User: The target is steroid delta-isomerase from Rhodohalobacter.

Target sequence: MDYPVQQQFEAFNNRDIDAFMESYAPKITVENGSGEEMMSGSEEIRTFYSSVFKNSPNLHCEIVNRTSVGDWVFDEEKIQGLNAEGFPEEAHAVVAYLVDDGQITFVRMYT

Starting minibinder: DKELDERIFKRAQRFARRRGATVEAEEEDGQPVYYIRKRNKDGSISYYIIRFDVALLVPTLDRILRQ

Predicted starting complex, target first:
């Protein structure tokens, strides 16, 4: 189901890296919309989001739409308050999450 | 963790190469500084200097090198 997806969304909005990481499998893979690997392994996820949470005190994500099919969850997300070098303050994406055994094992981000 | 950082940096270099760009690392006052060279469609070259930790590198490259 979508429990780990909802959990990491709530953790994101609380900038709670430990709660956030509970949703991700150790062998998580993250790809962009072209299928190129962005991150591999939960340690890379932690490093990236730790930086974002630390630098972004006004970080906020809104789920505009959510669809679930089988083990997949698709969230249309609007993020504001992003404060990371090289990024605009706002982002808009569709994120596909694959859930297995209560953890996210694969992510693809469409921007 | 040096091994993690190197893995991320190598991924960033591969990511950039697939899009006709290069990424080089330098050090400024003990901090990493990344130089990105991008070849544009019109043949010109764009240069970016990015001062941040390596963890942000691939997602940033994905955004700025979008075709």
């Amino acid at each position: 189901m979508d429990y780990p997806v909802q959990q990491q969304f709530e953790a994101f909005n609380n900038r709670d890296i430990d709660a956030f990481m509970e949703s991700y499998a150790p062998k998580i893979t993250v790809e962009n919309g072209s299928g190129e690997e962005m991150m591999s392994g939960s340690e890379e996820i932690r490093t990236f989001y730790s930086s974002v949470f630390k630098n972004s005190p006004n970080l906020h994500c809104e789920i505009v739409n959510r669809t679930s099919v089988g083990d997949w969850v698709f969230d249309e997300e609007k993020i504001q308050g992003l404060n990371a070098e090289g990024f605009p303050e706002e982002a808009h994406a569709v994120v596909a999450y694959l859930v297995d055994d209560g953890q996210i094992t694969f992510v693809r981000m469409y921007t | 963790d040096k091994e993690l950082d190197e893995r991320i940096f190598k991924r960033a270099q591969r990511f950039a190469r697939r899009r006709g760009a290069t990424v080089e690392a330098e050090e400024e006052d003990g901090q990493p500084v990344y130089y990105i060279r991008k070849r544009n469609k019109d043949g010109s070259i764009s240069y970016y200097i990015i001062r941040f930790d390596v963890a942000l590198l691939v997602p940033t490259l994905d955004r700025i090198l979008r075709q």

Model: Every structure and binding outcome here is predicted by computation, and none is measured.

User: The first trial changes binder Arg11 to Ser. On helix 1, the arginine forms salt bridges with target Glu37 and Glu44 and lies against Met38 and Met39. What happens?

Model: Predicted binding is sharply reduced, and the binder has no reliable placement. Serine is short and uncharged, so it probably can neither link the two glutamates nor cover the methionines.

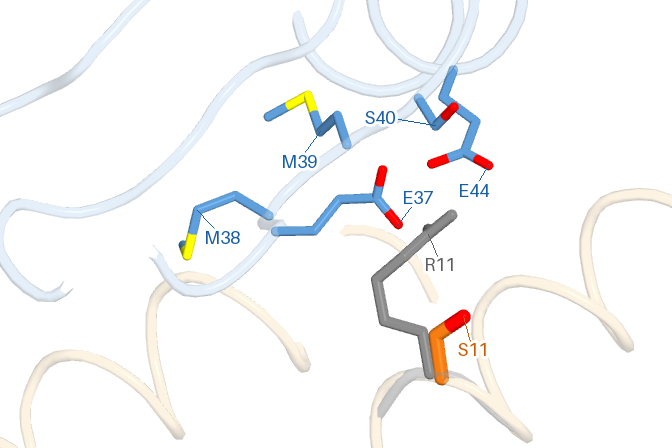
Arg11 to Ser, overlaid on the parent pose near target Glu37, Met38, Met39 and Glu44, with the old side chain gray, the new one orange and target residues blue. The close-ups each come from a single predicted structure, whose polar contacts are dashed; some don't hold up in repeat predictions, and the text doesn't count them.

User: What about Arg18 to Phe? This arginine, further along helix 1, pairs with target Glu36.

Model: Predicted binding is essentially unchanged, so the parent sequence stays. Phe18 finds no lasting contact, while binder Arg11 leaves target Met38 and binder Phe52 leaves target Glu85. The salt bridge seems dispensable, perhaps because binder Arg19 also pairs with that glutamate.

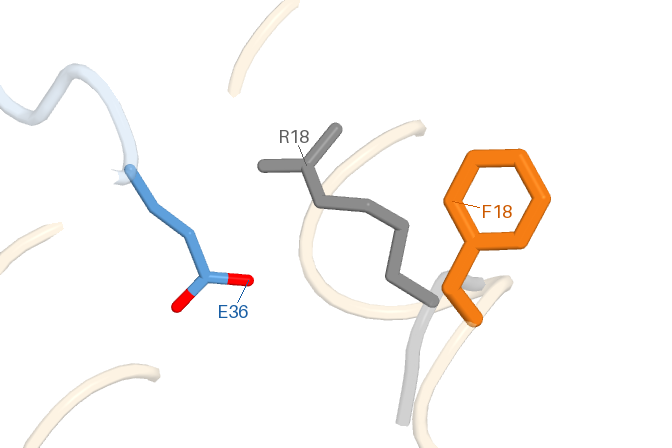
Arg18 to Phe, with target Glu36.

User: Binder Phe52 sits in the loop before helix 2, against target Glu85. How does Phe52 to Ile fare?

Model: It improves predicted binding and joins the parent sequence. Ile52 rests on the same glutamate, so the contacts don't explain the gain. A smaller, branched side chain may simply suit this loop better.

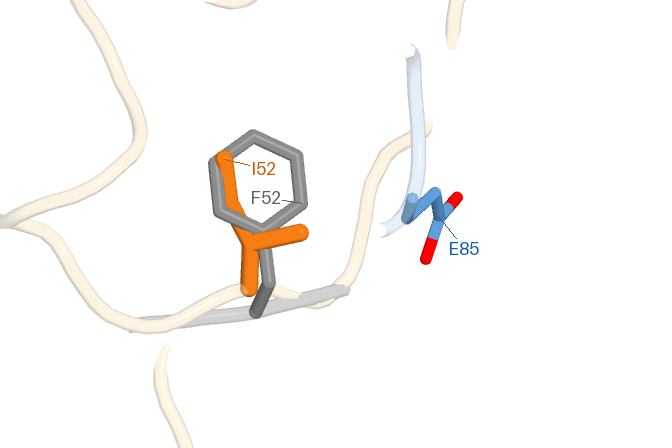
Phe52 to Ile, with target Glu85.

User: In the same loop, Asp53 only grazes target Ser51. What does Asp53 to Phe do?

Model: Predicted binding is greatly reduced. The ring just brushes target Ser51 and Asn55, and binder Arg11 and Phe15 both lose touch with target Met38. Aspartate often stabilizes the start of a helix, so it may matter here for positioning helix 2.

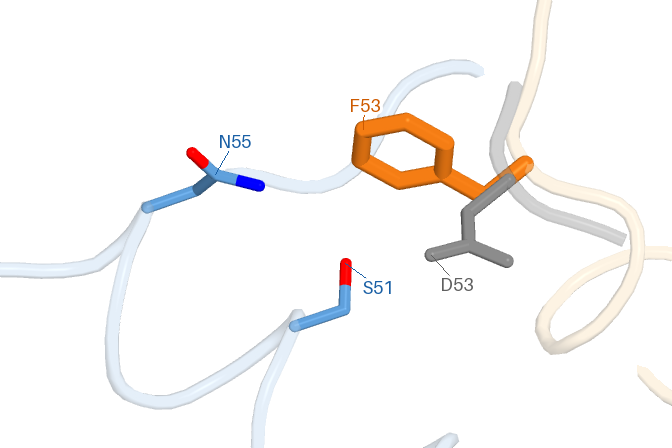
Asp53 to Phe, with target Ser51 and Asn55.

User: Next is Pro59 to Phe, in helix 2. The proline nestles against target Met38, Phe48 and Phe87.

Model: Predicted binding is improved, and the mutation is carried forward. Phe59 keeps all three partners and adds target Met39. Binder Asp53 and Ala55 gain packing with target Ser51 and Phe48 respectively, though binder Arg63 loses it with target Phe87. The ring likely fills this hydrophobic patch more fully, and removing proline may also steady the helix.

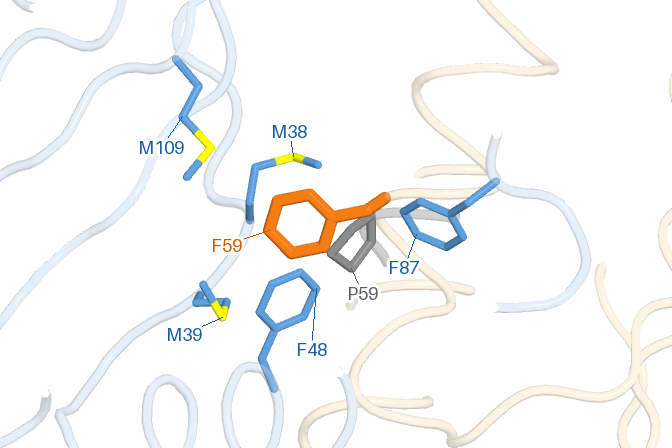
Pro59 to Phe, with target Met38, Met39, Phe48, Phe87 and Met109.

User: And Arg63 to Phe, one helical turn later? The arginine hydrogen-bonds to the backbone of target Gly86 and leans on Pro88.

Model: This gives a large reduction in predicted binding. Phe63 holds no consistent contact, and binder Leu56 comes away from target Phe87. The target loop probably needs a long hydrogen-bond donor here, a role phenylalanine cannot fill.

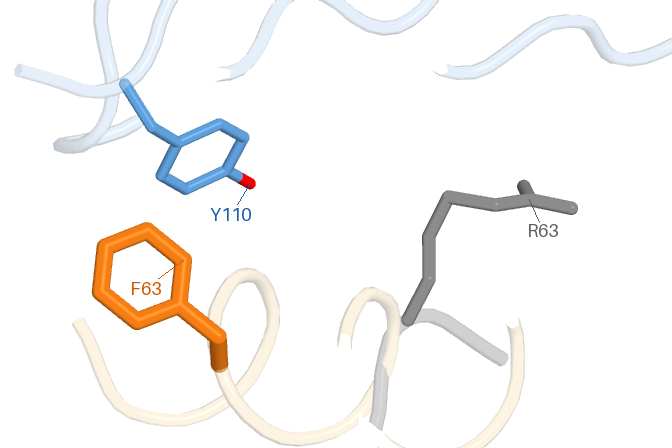
Arg63 to Phe, with the parent binder overlaid on the new pose and target Tyr110 shown.

User: Leu56, early in helix 2, touches target Phe48 and Phe87. What comes of Leu56 to Lys?

Model: Predicted binding is reduced. Lys56 keeps both rings, reaches target Ala84 and hydrogen-bonds to target Ser51, and binder Arg11 gains packing with target Glu37. However, binder Ile50 and Arg51 let go of target Glu85, and binder Asp53 stops packing against target Ser51. A charge beside the aromatic patch may unsettle the neighboring binder loop.

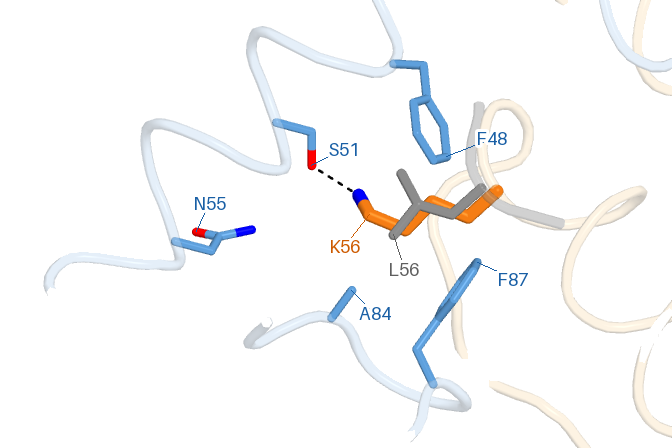
Leu56 to Lys, with target Phe48, Ser51, Asn55, Ala84 and Phe87.

User: Suppose we change Phe59 to Tyr. The phenylalanine sits among target Met38, Met39, Phe48 and Phe87.

Model: Predicted binding is severely reduced, with no trustworthy model of the complex. Tyrosine adds only a hydroxyl, but that group may crowd the pocket or be buried without a hydrogen-bond partner. The proline and phenylalanine that fit here both have nonpolar side chains.

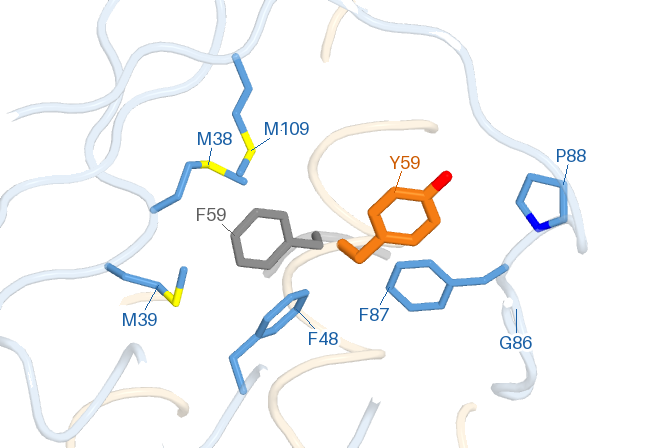
Phe59 to Tyr, overlaid on the parent pose near target Met38, Met39, Phe48 and Phe87.

User: Ala55, at the start of helix 2, lies against target Thr47 and Phe48. How about Ala55 to Leu?

Model: The mutation strongly reduces predicted binding and leaves the binder's position uncertain. The two helices probably approach so closely here that a methyl fits but leucine does not.

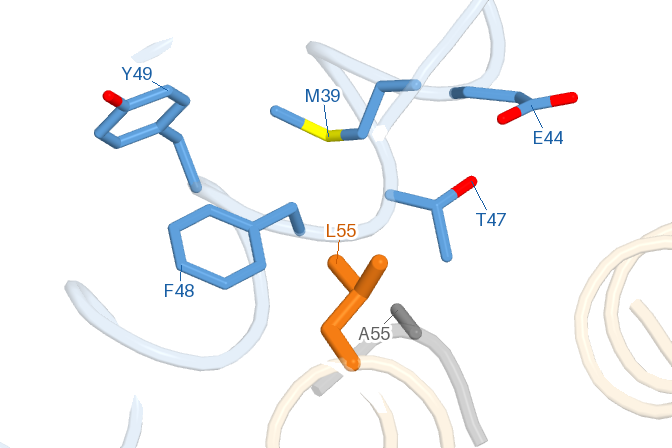
Ala55 to Leu, overlaid on the parent pose near target Glu44, Thr47 and Phe48.

User: In the current parent sequence, loop residue Asp53 both touches and hydrogen-bonds to target Ser51. What follows from Asp53 to Ser?

Model: Predicted binding is much reduced. The binder shifts, and its Ser53 keeps no stable contact. Binder Arg7 loses its salt bridge to target Glu43, while binder Ile50 and Asp62 lose packing with target Glu85 and Asn32 respectively. Since both a small and a bulky replacement fare poorly, the carboxylate itself seems important.

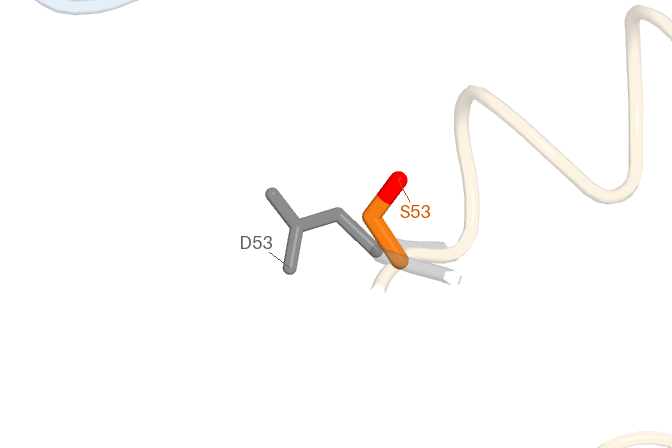
Asp53 to Ser, with the parent binder overlaid on the new pose and no target residue near enough to draw.

User: What about Arg11 to Ile, replacing the residue that bridges target Glu37 and Glu44 and covers Met38 and Met39?

Model: Predicted binding is heavily reduced, and no convincing docking emerges. Isoleucine could suit methionines, but it apparently cannot make up for arginine's charge and reach.

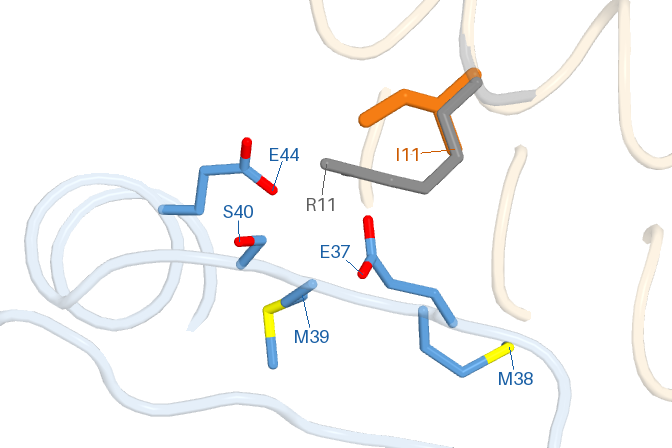
Arg11 to Ile, overlaid on the parent pose near target Glu37, Met38, Met39 and Glu44.

User: Ile8, on helix 1, rests on target Glu44. Does Ile8 to Val matter?

Model: Predicted binding is about the same, and the parent sequence keeps isoleucine. Val8 still meets that glutamate, and binder Arg51 gains a salt bridge to target Glu85 with no clear benefit. Isoleucine's extra carbon seems to contribute little.

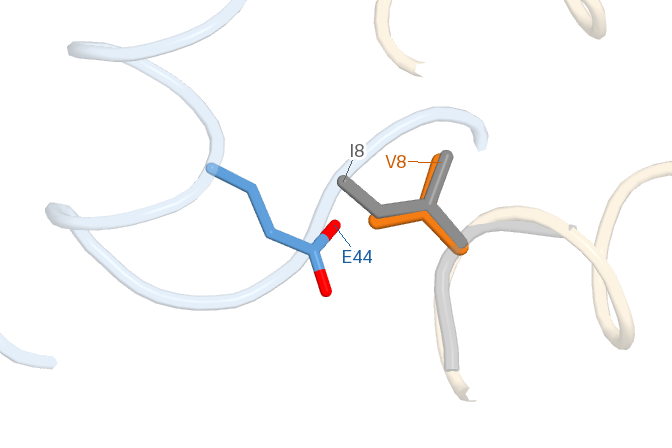
Ile8 to Val, with target Glu44.

User: Now Arg11 to Ser is tried on the parent sequence carrying Ile52 and Phe59. The arginine still engages target Glu37, Glu44, Met38 and Met39.

Model: Once more, predicted binding is sharply reduced, with no dependable binding arrangement. The gains in the loop and helix 2 apparently cannot replace this anchor on helix 1.

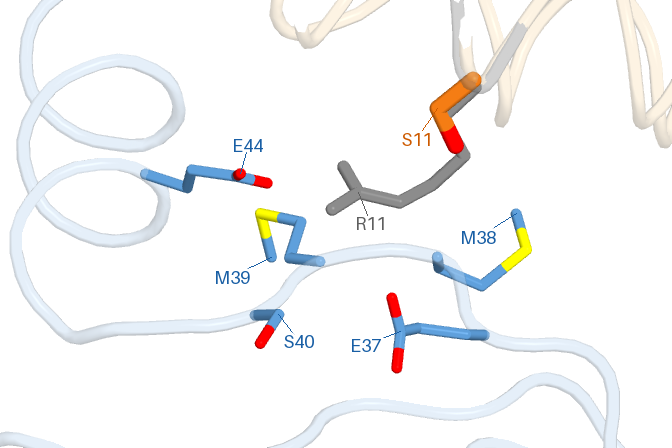
Arg11 to Ser, overlaid on the parent pose near target Glu37, Met38, Met39 and Glu44.

User: How does Arg11 to Tyr fare among those same target glutamates and methionines?

Model: It too greatly reduces predicted binding, and the complex cannot be modelled with confidence. Tyrosine offers size and a hydrogen-bond donor but, like serine and isoleucine, no positive charge. That points to the salt bridges as the likely requirement.

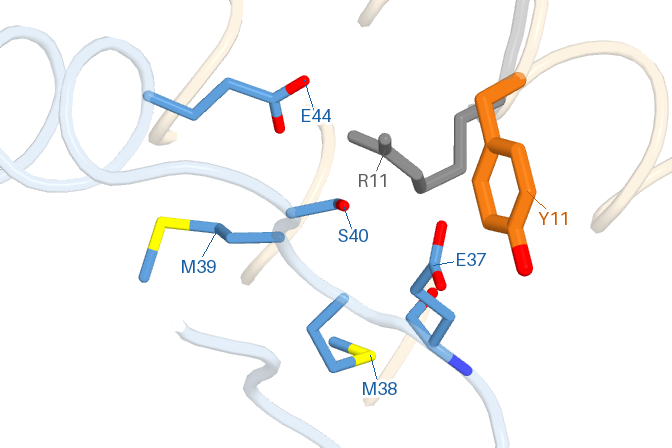
Arg11 to Tyr, overlaid on the parent pose near target Glu37, Met38, Met39 and Glu44.

User: What happens with Ala55 to Gln, where the alanine meets target Thr47 and Phe48?

Model: Predicted binding is reduced by a wide margin, without a credible pose. Polar glutamine fares as poorly as hydrophobic leucine, which suggests that size is the problem.

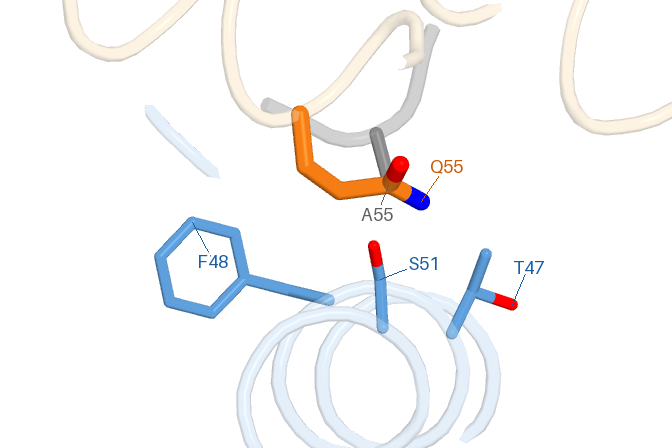
Ala55 to Gln, overlaid on the parent pose near target Thr47, Phe48 and Ser51.

User: Leu4, near the start of helix 1, lies across target Glu43 and Glu44. What does Leu4 to Tyr bring?

Model: It brings a large reduction in predicted binding. Tyr4 keeps both glutamates and adds packing and a hydrogen bond with target Thr47. Binder Arg11 trades its packing against target Met38 for a hydrogen bond to that residue's backbone. Binder Arg7 loses its salt bridge to target Glu43, and binder Asp53 its packing with target Ser51. The ring may nudge helix 1, costing more than its new contacts return.

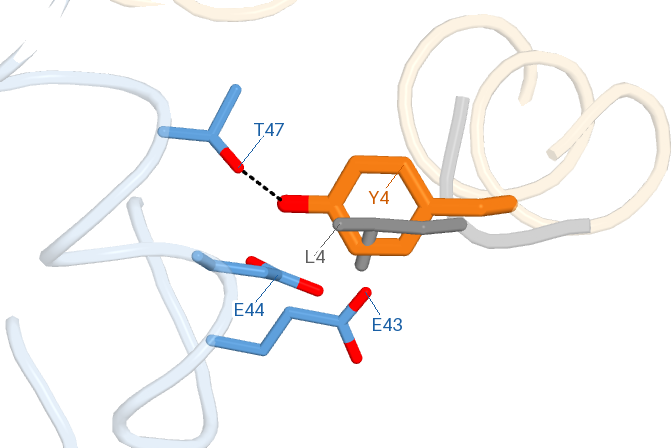
Leu4 to Tyr, with target Glu43, Glu44 and Thr47.

User: Ile49, on strand 3, makes only a glancing contact with target Glu85. What about Ile49 to Leu?

Model: Predicted binding is greatly reduced. Leu49 has no persistent contact, and binder Ile50 slips off target Glu85. These small changes hardly explain the drop. Isoleucine favors strands more than leucine does, so the binder's own fold may be involved.

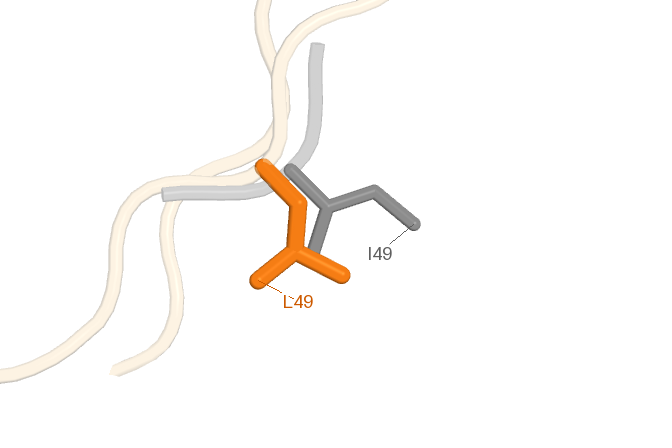
Ile49 to Leu, with the parent binder overlaid on the new pose and no target residue near enough to draw.

User: Which design comes out best overall?

Model: The one carrying Phe52 to Ile and Pro59 to Phe. Its predicted binding is greatly improved over the start, and its interface is modelled with confidence.

Final sequence: DKELDERIFKRAQRFARRRGATVEAEEEDGQPVYYIRKRNKDGSISYYIIRIDVALLVFTLDRILRQ

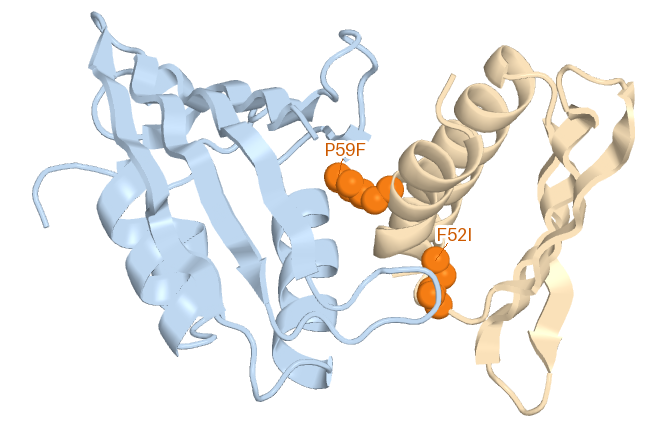
The whole final complex, with the target pale blue, the binder pale orange and the side chains that differ from the start as orange spheres.

User: So what does this target want from a binder?

Model: The predictions favor two anchors. One is binder Arg11, whose long, positive side chain links target Glu37 and Glu44. The other is binder Phe59, a nonpolar ring among target Met38, Met39, Phe48 and Phe87.

Around them, the binder does best with tiny Ala55 against the target helix, hydrophobic Leu56 beside the aromatic patch, Asp53 at target Ser51, and Arg63 donating a hydrogen bond to the backbone of target Gly86. Isoleucine is preferred at binder positions 49 and 52, for less clear reasons, while positions 8 and 18 tolerate the replacements tried.

The predictions argue against losing the charge at binder positions 11, 53 or 63, adding bulk at 4 or 55, and placing a charge at 56 or a hydroxyl on the ring at 59. They favor added contacts that leave the existing ones in place.